# Shaping a minibinder for a tRNA methyltransferase

Our target is tRNA (pseudouridine(54)-N(1))-methyltransferase from Thermofilum.

Target sequence: MEKRGVAGSQAVTASREYLVFLGGQPLGDKPLLARIITSAFFLSHDIRRDVALRLIYPESRIRISLLGARLRHIHVDEQSLSGVLRRIERAALSPPQRVLSPHPGVLVEPINRLIVSDACLLVDTRAPWLSRSHVDCNYSCFVISAGSSPENASSMRRVRVTAFPKPVDTILIVLNIELDRICS

Starting minibinder: MKKLSEKLLREAKKMLKQIIEDYEFDTGRKFKDLSEEYKDVYRFNFILRIAENEDDKEALKELYEMFKESL

The predicted pose of the binder on its target:
């Protein structure tokens, strides 16, 4: 029978994982969420199927996952994105007791621990610039602190993506561009 | 051809200039050298920022096309 959480199957479906640690409530800044989703996933005529985006709200103890390999009915237009955000909003109105899937490729789930994998790099403008040596093109993970942080932030390896602190959506656009260049 | 308000056009041009300058400062690369795919990501994010304060869908579409043509 299916092995619960077979590590290989989840790692195989995404080569880039972006973990965004946010403050406040999941519904508090929908315009920012729209820009984060656009920055993580959108191409001219398609979406990035190899990206997994995690929006983590420690105060609410909620994680919202968008899995590029599984996303359907999301197009590069405002109406499609607006619909997905509305479904997420409804799913997050009460803290869920179990994993909910308000849209194909979207999960809303409770979280207990805020410790990220040693494989993940924390974006920090005081760190050395992102280079080829930091990147495994089969799987890379980046953490962006935007109002909150993982519990193990102090022990994480760090990389610089922009010259100065920037909003999450700007960091994600630059990350995708640089990773595409490195992994071409 | 639909008319953009003078106020909206002026604010859009200011925001576009800021987006380009931020990219070039942060990366050391020229915005005009980006592929159309990456420019489209910036175009769409630009429209989303303006849409926070503008409900006119025809104006937003026209701004997107203007941004696309000016690159």
């Amino acid at each position: 029978m299916e092995k619960r959480g077979v590590a290989g199957s989840q790692a195989v479906t995404a080569s880039r994982e972006y973990l965004v640690f946010l403050g406040g409530q999941p519904l508090g800044d929908k315009p920012l969420l729209a820009r984060i989703i656009t920055s993580a996933f959108f191409l001219s005529h398609d979406i990035r199927r190899d990206v997994a985006l995690r929006l983590i709200y420690p105060e609410s103890r909620i994680r919202i996952s968008l899995l590029g390999a599984r996303l359907r009915h999301i197009h590069v237009d405002e109406q499609s994105l607006s619909g997905v955000l509305r479904r997420i909003e409804r799913a997050a109105l009460s803290p869920p007791q179990r994993v909910l899937s308000p849209h194909p490729g979207v999960l809303v789930e409770p979280i207990n621990r805020l410790i990220v994998s040693d494989a993940c790099l924390l974006v920090d403008t005081r760190a050395p610039w992102l280079s080829r040596s930091h990147v495994d093109c089969n799987y890379s993970c980046f953490v962006i602190s935007a109002g909150s942080s993982p519990e193990n932030a102090s022990s994480m390896r760090r990389v610089r993506v922009t010259a100065f602190p920037k909003p999450v959506d700007t960091i994600l656009i630059v990350l995708n561009i640089e990773l595409d260049r490195i992994c071409s | 051809m639909k008319k953009l308000s003078e106020k909206l056009l002026r604010e859009a041009k200011k925001m576009l200039k800021q987006i380009i300058e931020d990219y070039e400062f942060d990366t050391g690369r020229k915005f005009k050298d980006l592929s159309e795919e990456y420019k489209d990501v910036y175009r769409f994010n630009f429209i989303l920022r303006i849409a926070e304060n503008e409900d006119d869908k025809e104006a937003l579409k026209e701004l997107y096309e203007m941004f696309k043509e000016s690159l």

Every structure and every effect on binding here is a computed prediction, not a measurement.

## 1. Position 48

We begin by swapping L to P at position 48, in the binder's second helix. The predicted bond with the target is weaker than in the parent, our best design so far. The leucine rests against the target's A34 and R35, while proline finds no lasting contact. The binder's F44 and E52 lose contacts too, suggesting that proline distorts the helix.

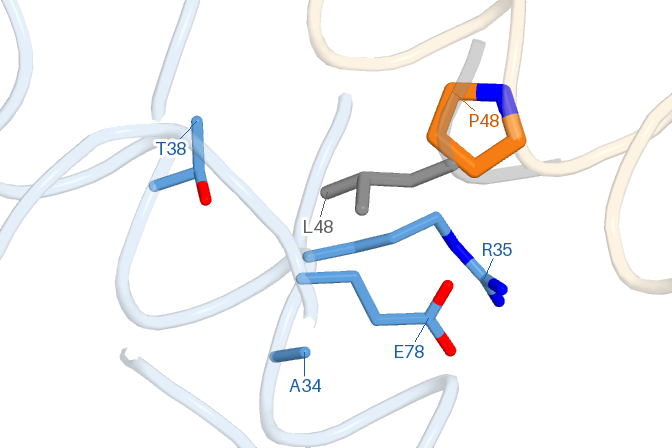
L to P at position 48 near target A34, R35 and T38, with the old side chain gray, the new one orange and target residues blue. Dashes in these pictures mark polar contacts in a single prediction; the discussion ignores those that don't recur across predictions.

## 2. Positions 37 and 46

Now take E to D at position 37 and F to M at position 46, on the same helix. Predicted affinity turns out higher. Glutamate only grazes the target's L43 and S44, but the shorter aspartate settles against L43 and hydrogen bonds to both the backbone and side chain of S44. The binder's E36 backbone gains a bond to that serine too. Position 46 makes no steady contact either way, so aspartate is the likelier cause, though it isn't tested alone. This candidate becomes the parent.

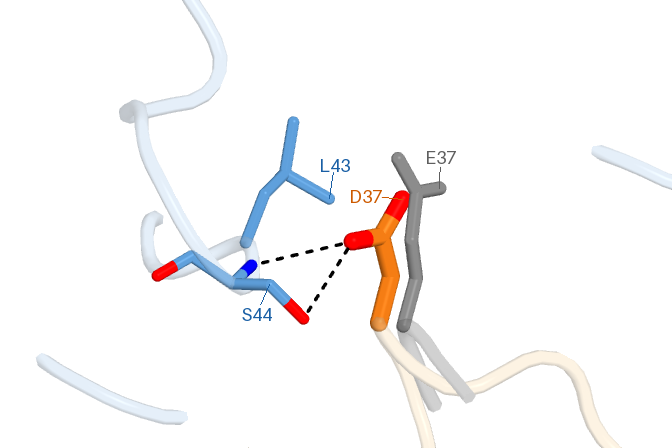
E to D at position 37, beside target L43 and S44.

## 3. Position 57

Here's the takeaway for K to E at position 57, in the third helix: predicted binding holds steady. Lysine brushes the target's E78, and glutamate brushes its Q79. Charge seems to matter little this far out on the rim, and we keep the parent.

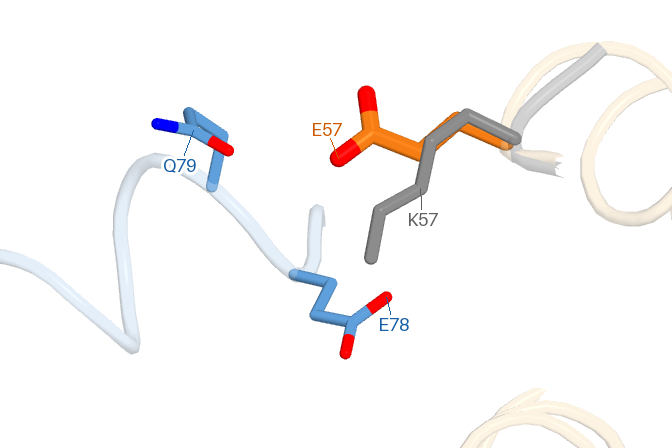
K to E at position 57, with target E78 and Q79.

## 4. Positions 42 and 45

For the candidate carrying Y to R at position 42 and N to L at position 45, modelled association is strongly disfavored relative to the parent. In the parent's second helix, Y42 lies on the target's I173, while N45 touches target R35 and hydrogen bonds to T38 and S39. The candidate can't be placed reliably, so we have no new contacts to read. A charge facing the greasy isoleucine could be costly, but we can't separate the swaps.

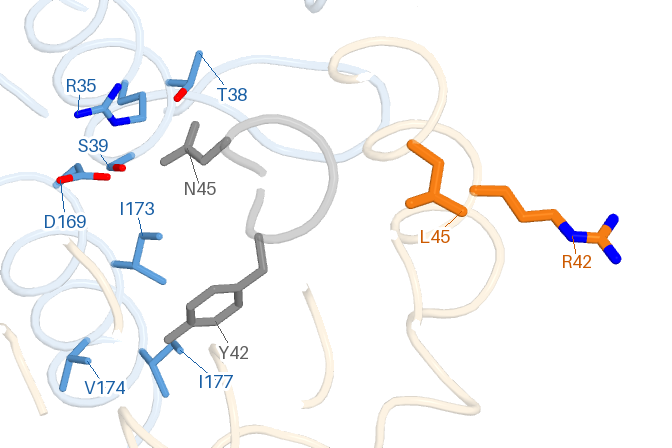
Y to R at position 42 and N to L at position 45, overlaid on the parent's pose near target R35, T38, S39 and I173.

## 5. Position 37

With D to M at position 37, the predicted bond with the target is much weaker than in the parent. Methionine still touches the target's L43, but both of aspartate's hydrogen bonds to target S44 vanish, as does the one from the binder's E36 backbone. We can infer that this target loop needs a polar partner as well as packing.

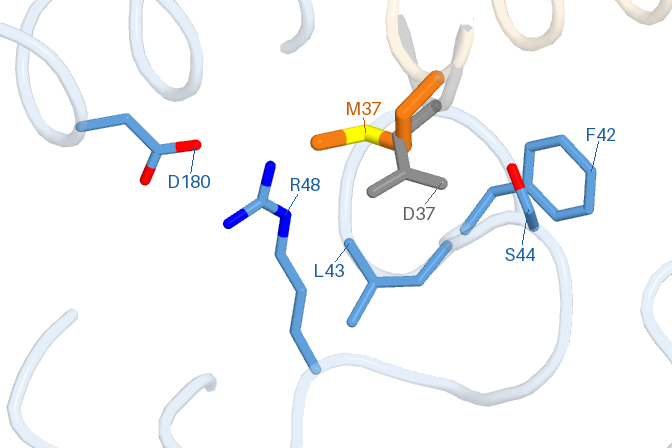
D to M at position 37, near target F42, L43 and S44.

## 6. Positions 38, 40 and 52

Next come Y to N at position 38, D to S at position 40 and E to Y at position 52, all in the second helix. Computed affinity turns out far lower. The candidate still touches the target's I177 and P31, but each swap removes a polar link: the hydrogen bonds to target D180 and S44, and the salt bridge to target R35, respectively. The binder also shifts, loosening the hold of its D37. No single swap can take the blame.

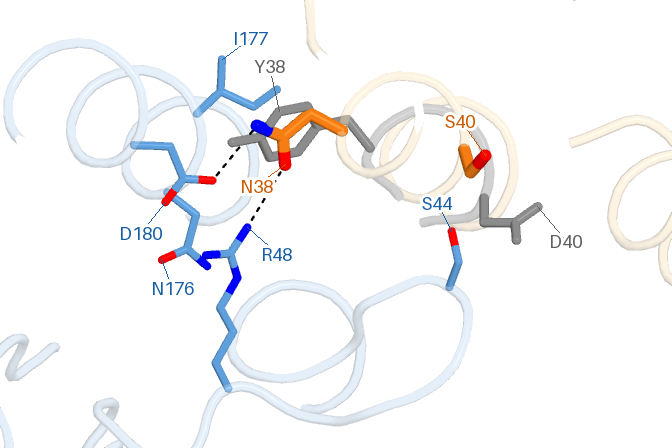
Y to N at position 38 and D to S at position 40, with target S44, I177 and D180.

## 7. Positions 25, 57 and 70

What about F to E at position 25, K to V at position 57 and S to K at position 70? The takeaway is that predicted binding holds steady. In the first helix, glutamate leans on the target's F164 as phenylalanine does, and the binder's D26 gains a hydrogen bond to that residue's backbone. Neither new third-helix residue holds a target contact. These positions look tolerant, but the parent stays.

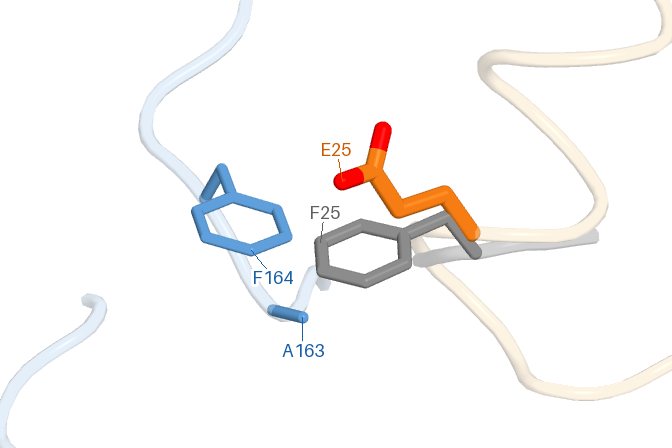
F to E at position 25, beside target A163 and F164.

## 8. Positions 38, 45 and 52

For the candidate with Y to I at position 38, N to H at position 45 and E to K at position 52, predicted association is heavily disfavored. Isoleucine keeps the target's I177 but loses the hydrogen bond to D180, and lysine gives up target P31 and the R35 salt bridge. Histidine reaches more of the target than asparagine, including D169 and I173, yet the binder's nearby V41 and F44 each lose a contact. Crowding by the ring and a positive charge near R35 are both plausible causes.

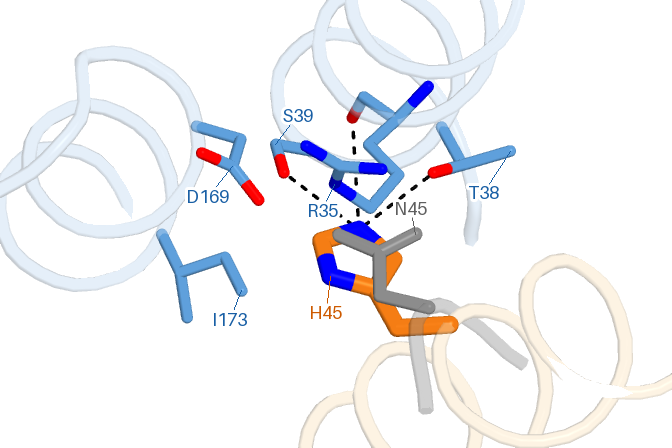
N to H at position 45, among target R35, T38, S39, D169 and I173.

## 9. Positions 26, 41 and 42

This candidate combines D to N at position 26, V to R at position 41 and Y to Q at position 42. Its predicted bond with the target is far weaker than the parent's. The parent's D26, in the first helix, pairs with target K166, while its V41 and Y42 cover target I173. No trustworthy arrangement emerges for the candidate. Removing the acid may hurt, and so may putting polar groups on a hydrophobic patch.

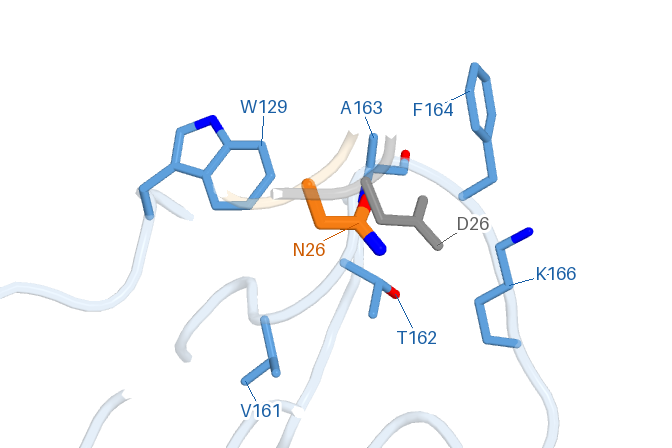
D to N at position 26, with target T162, A163 and K166.

## 10. Position 26

Following D to E at position 26 alone, predicted affinity turns out much lower. Glutamate keeps the salt bridge to the target's K166 and the hydrogen bond to its A163 backbone. Packing moves from target T162 to A163 and K166, and the binder's D40 stops packing against target S44. These modest changes don't really explain so large a drop, though the extra carbon may be hard to fit.

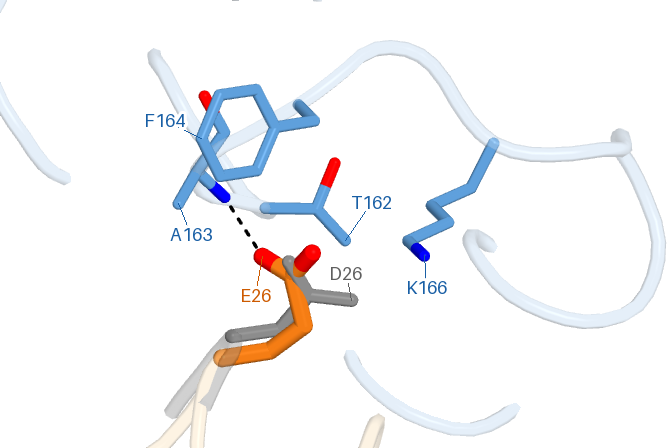
D to E at position 26, near target T162, A163, F164 and K166.

## 11. Position 42

Here's the takeaway for Y to I at position 42: modelled binding deteriorates sharply. Both side chains touch the target's I173. Elsewhere, the binder's Y23 picks up target I177, and its E36 loses the backbone bond to target S44. The contacts offer no clear explanation; perhaps the broad ring supports the helix in a way isoleucine can't.

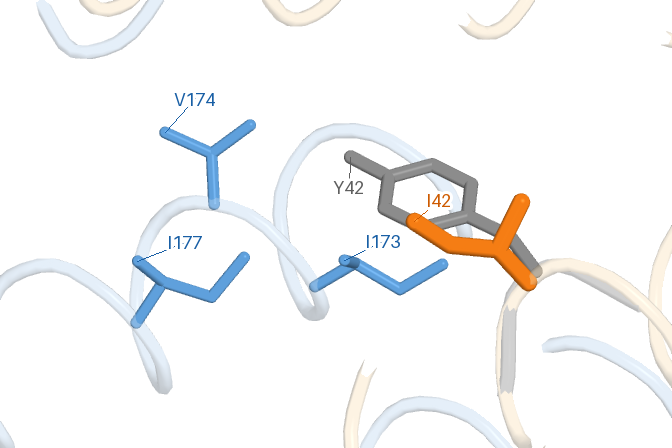
Y to I at position 42, with target I173, V174 and I177.

## 12. Position 41

For the binder carrying V to Q at position 41, predicted association is strongly disfavored. Valine sits against the target's F42 and I173. Glutamine keeps I173 and hydrogen bonds to the target backbone at T38, S39 and F42, but the binder's E36 and D40 lose contacts with target S44. So extra hydrogen bonds guarantee nothing. A longer, polar side chain probably pays too much to shed its water and enter this hydrophobic spot.

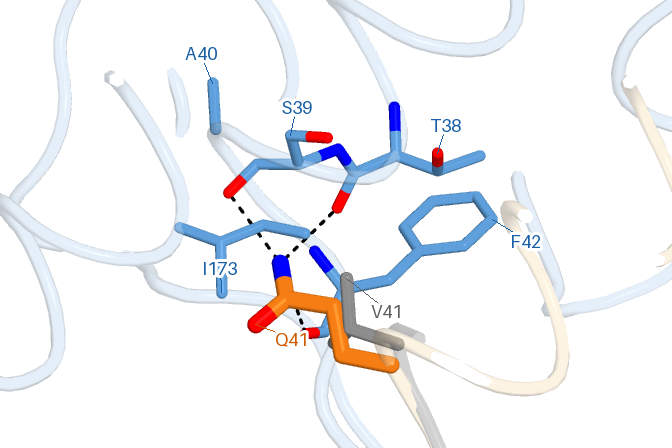
V to Q at position 41, among target T38, S39, F42 and I173.

## 13. Position 45

With N to V at position 45, the predicted bond with the target is stronger than in the parent. Valine stays against the target's R35 and gives up the hydrogen bonds to T38 and S39. The binder's L48 gains target T38, while other contacts drop away, including the salt bridge from binder R49 to target D169. The contacts alone don't account for the gain. A compact nonpolar residue may be cheaper to bury, which would fit the setbacks with bulkier leucine and histidine, though neither comes alone. This is our new parent.

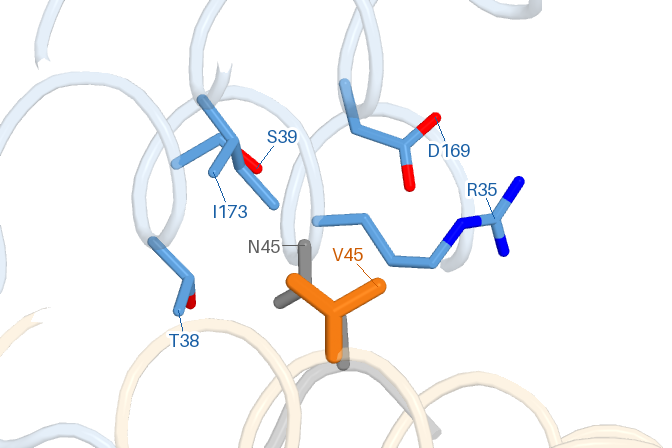
N to V at position 45, near target R35, T38 and S39.

## 14. Positions 22 and 29

Following D to E at position 22 and R to M at position 29, computed affinity turns out far lower. In the parent, D22 on the first helix only skims target K166, while R29, in the following loop, forms a salt bridge with target E178 and lies against R181. The candidate has no dependable placement. Methionine can't make that bridge, which is a reasonable suspicion, but either swap could be responsible.

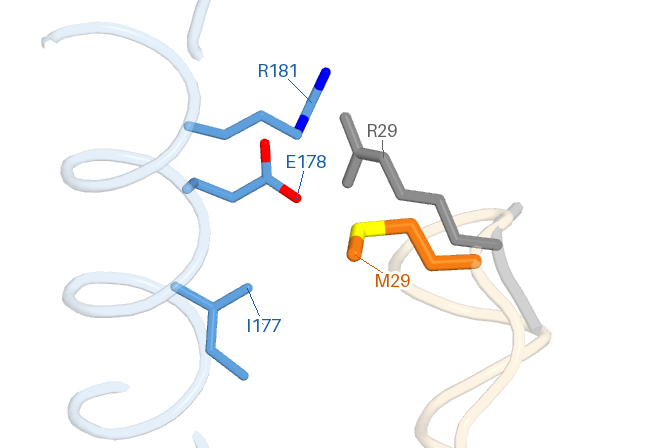
R to M at position 29, with target I177, E178 and R181.

## 15. Positions 37, 40 and 62

Now consider D to S at position 37, D to N at position 40 and E to M at position 62. The takeaway: predicted binding deteriorates badly. Serine keeps the bond to the target's S44 backbone but loses the side-chain bond and the contact with L43. Asparagine hardly reaches S44, and position 62, in the third helix, stays out of contact. New contacts from the binder's F44 and R49 don't compensate, again suggesting that the grip on this target loop matters.

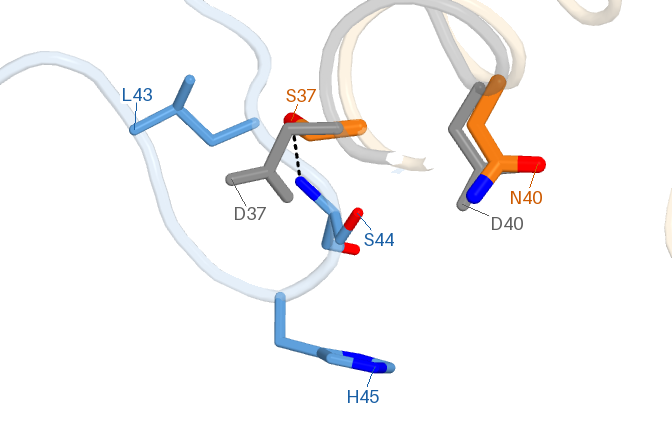
D to S at position 37 and D to N at position 40, beside target L43, S44 and H45.

## 16. Positions 38, 51 and 52

For the candidate with Y to I at position 38, A to E at position 51 and E to P at position 52, predicted association is on par with the parent. The links to target D180 and R35 from positions 38 and 52 go, packing on I177 and P31 remains, and position 51 stays out of contact. Those links look dispensable here, although the binder's R49 regains its bridge to target D169, which may offset them. Proline is probably tolerated because it sits near the helix's end. We keep the parent.

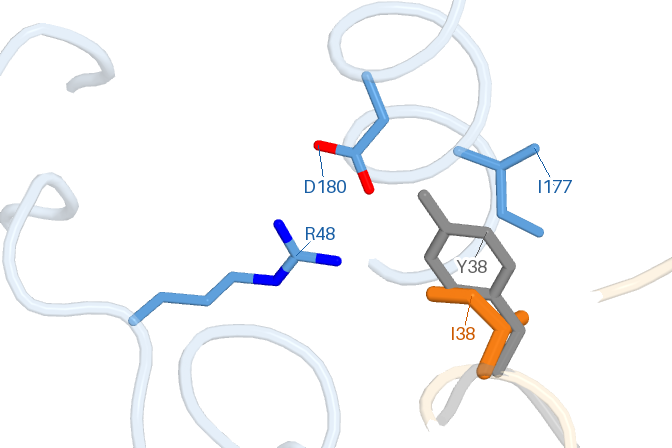
Y to I at position 38, near target R48, I177 and D180.

## 17. Positions 10, 40 and 44

Take R to E at position 10, D to H at position 40 and F to K at position 44. The predicted bond with the target is stronger than in the parent. Histidine trades aspartate's hydrogen bond to target S44 for packing across L43, S44 and V76. Lysine only skims the target, where phenylalanine presses on its T38, F42 and V76, but the binder's V41 now picks up T38 and F42. Position 10, in the first helix, makes no steady contact, and the binder's D26 loses its salt bridge. Plausibly H40 and V41 take over the phenylalanine's job, though no swap is isolated. All three carry forward.

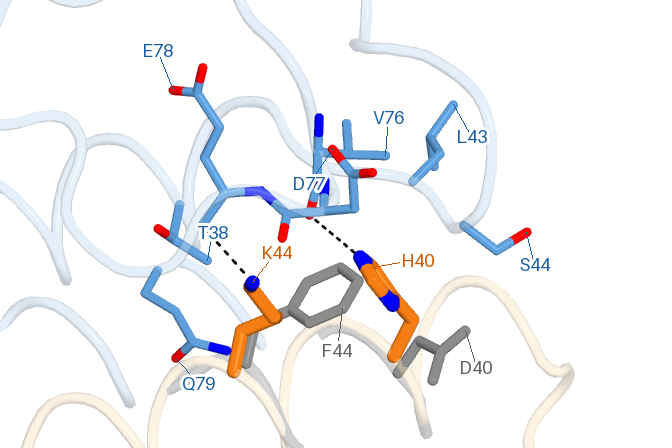
F to K at position 44 and D to H at position 40, with target T38, L43, S44 and V76.

## What this target wants

Candidate 17 is the best overall, and is predicted to bind far better than the start. It carries E10, D37, H40, K44, V45 and M46.

Final sequence: MKKLSEKLLEEAKKMLKQIIEDYEFDTGRKFKDLSEDYKHVYRKVMILRIAENEDDKEALKELYEMFKESL

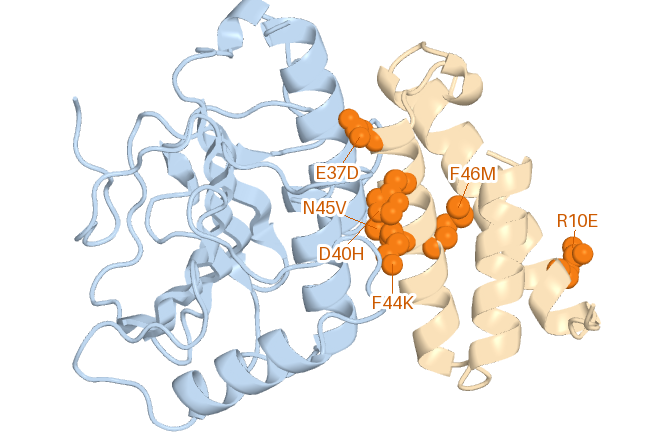
The whole final complex, with the target pale blue, the binder pale orange and side chains that differ from the start as orange spheres.

The predictions favor an interface carried by the binder's second helix. They favor aspartate at 37, hydrogen bonding to the target's S44, and a small hydrophobic valine at 41 beside an aromatic tyrosine at 42, both covering target I173. At 45 they prefer compact valine, and at 48 leucine against target A34 and R35. Histidine at 40 and lysine at 44 are favored as a package with glutamate at 10.

Outside that helix, the predictions favor keeping the short aspartate at 26 against the target's A163 backbone and, less certainly, arginine at 29 opposite target E178. Binder positions 25, 51, 57 and 70 look forgiving, while 38 and 52 accept change in one combination.

What should we avoid? The predictions argue against proline at 48, long polar side chains at 41, replacing the ring at 42, lengthening the acid at 26 and giving up the hydrogen bonds at 37. Against this target, they seem to reward a side chain's fit more than the number of contacts it makes.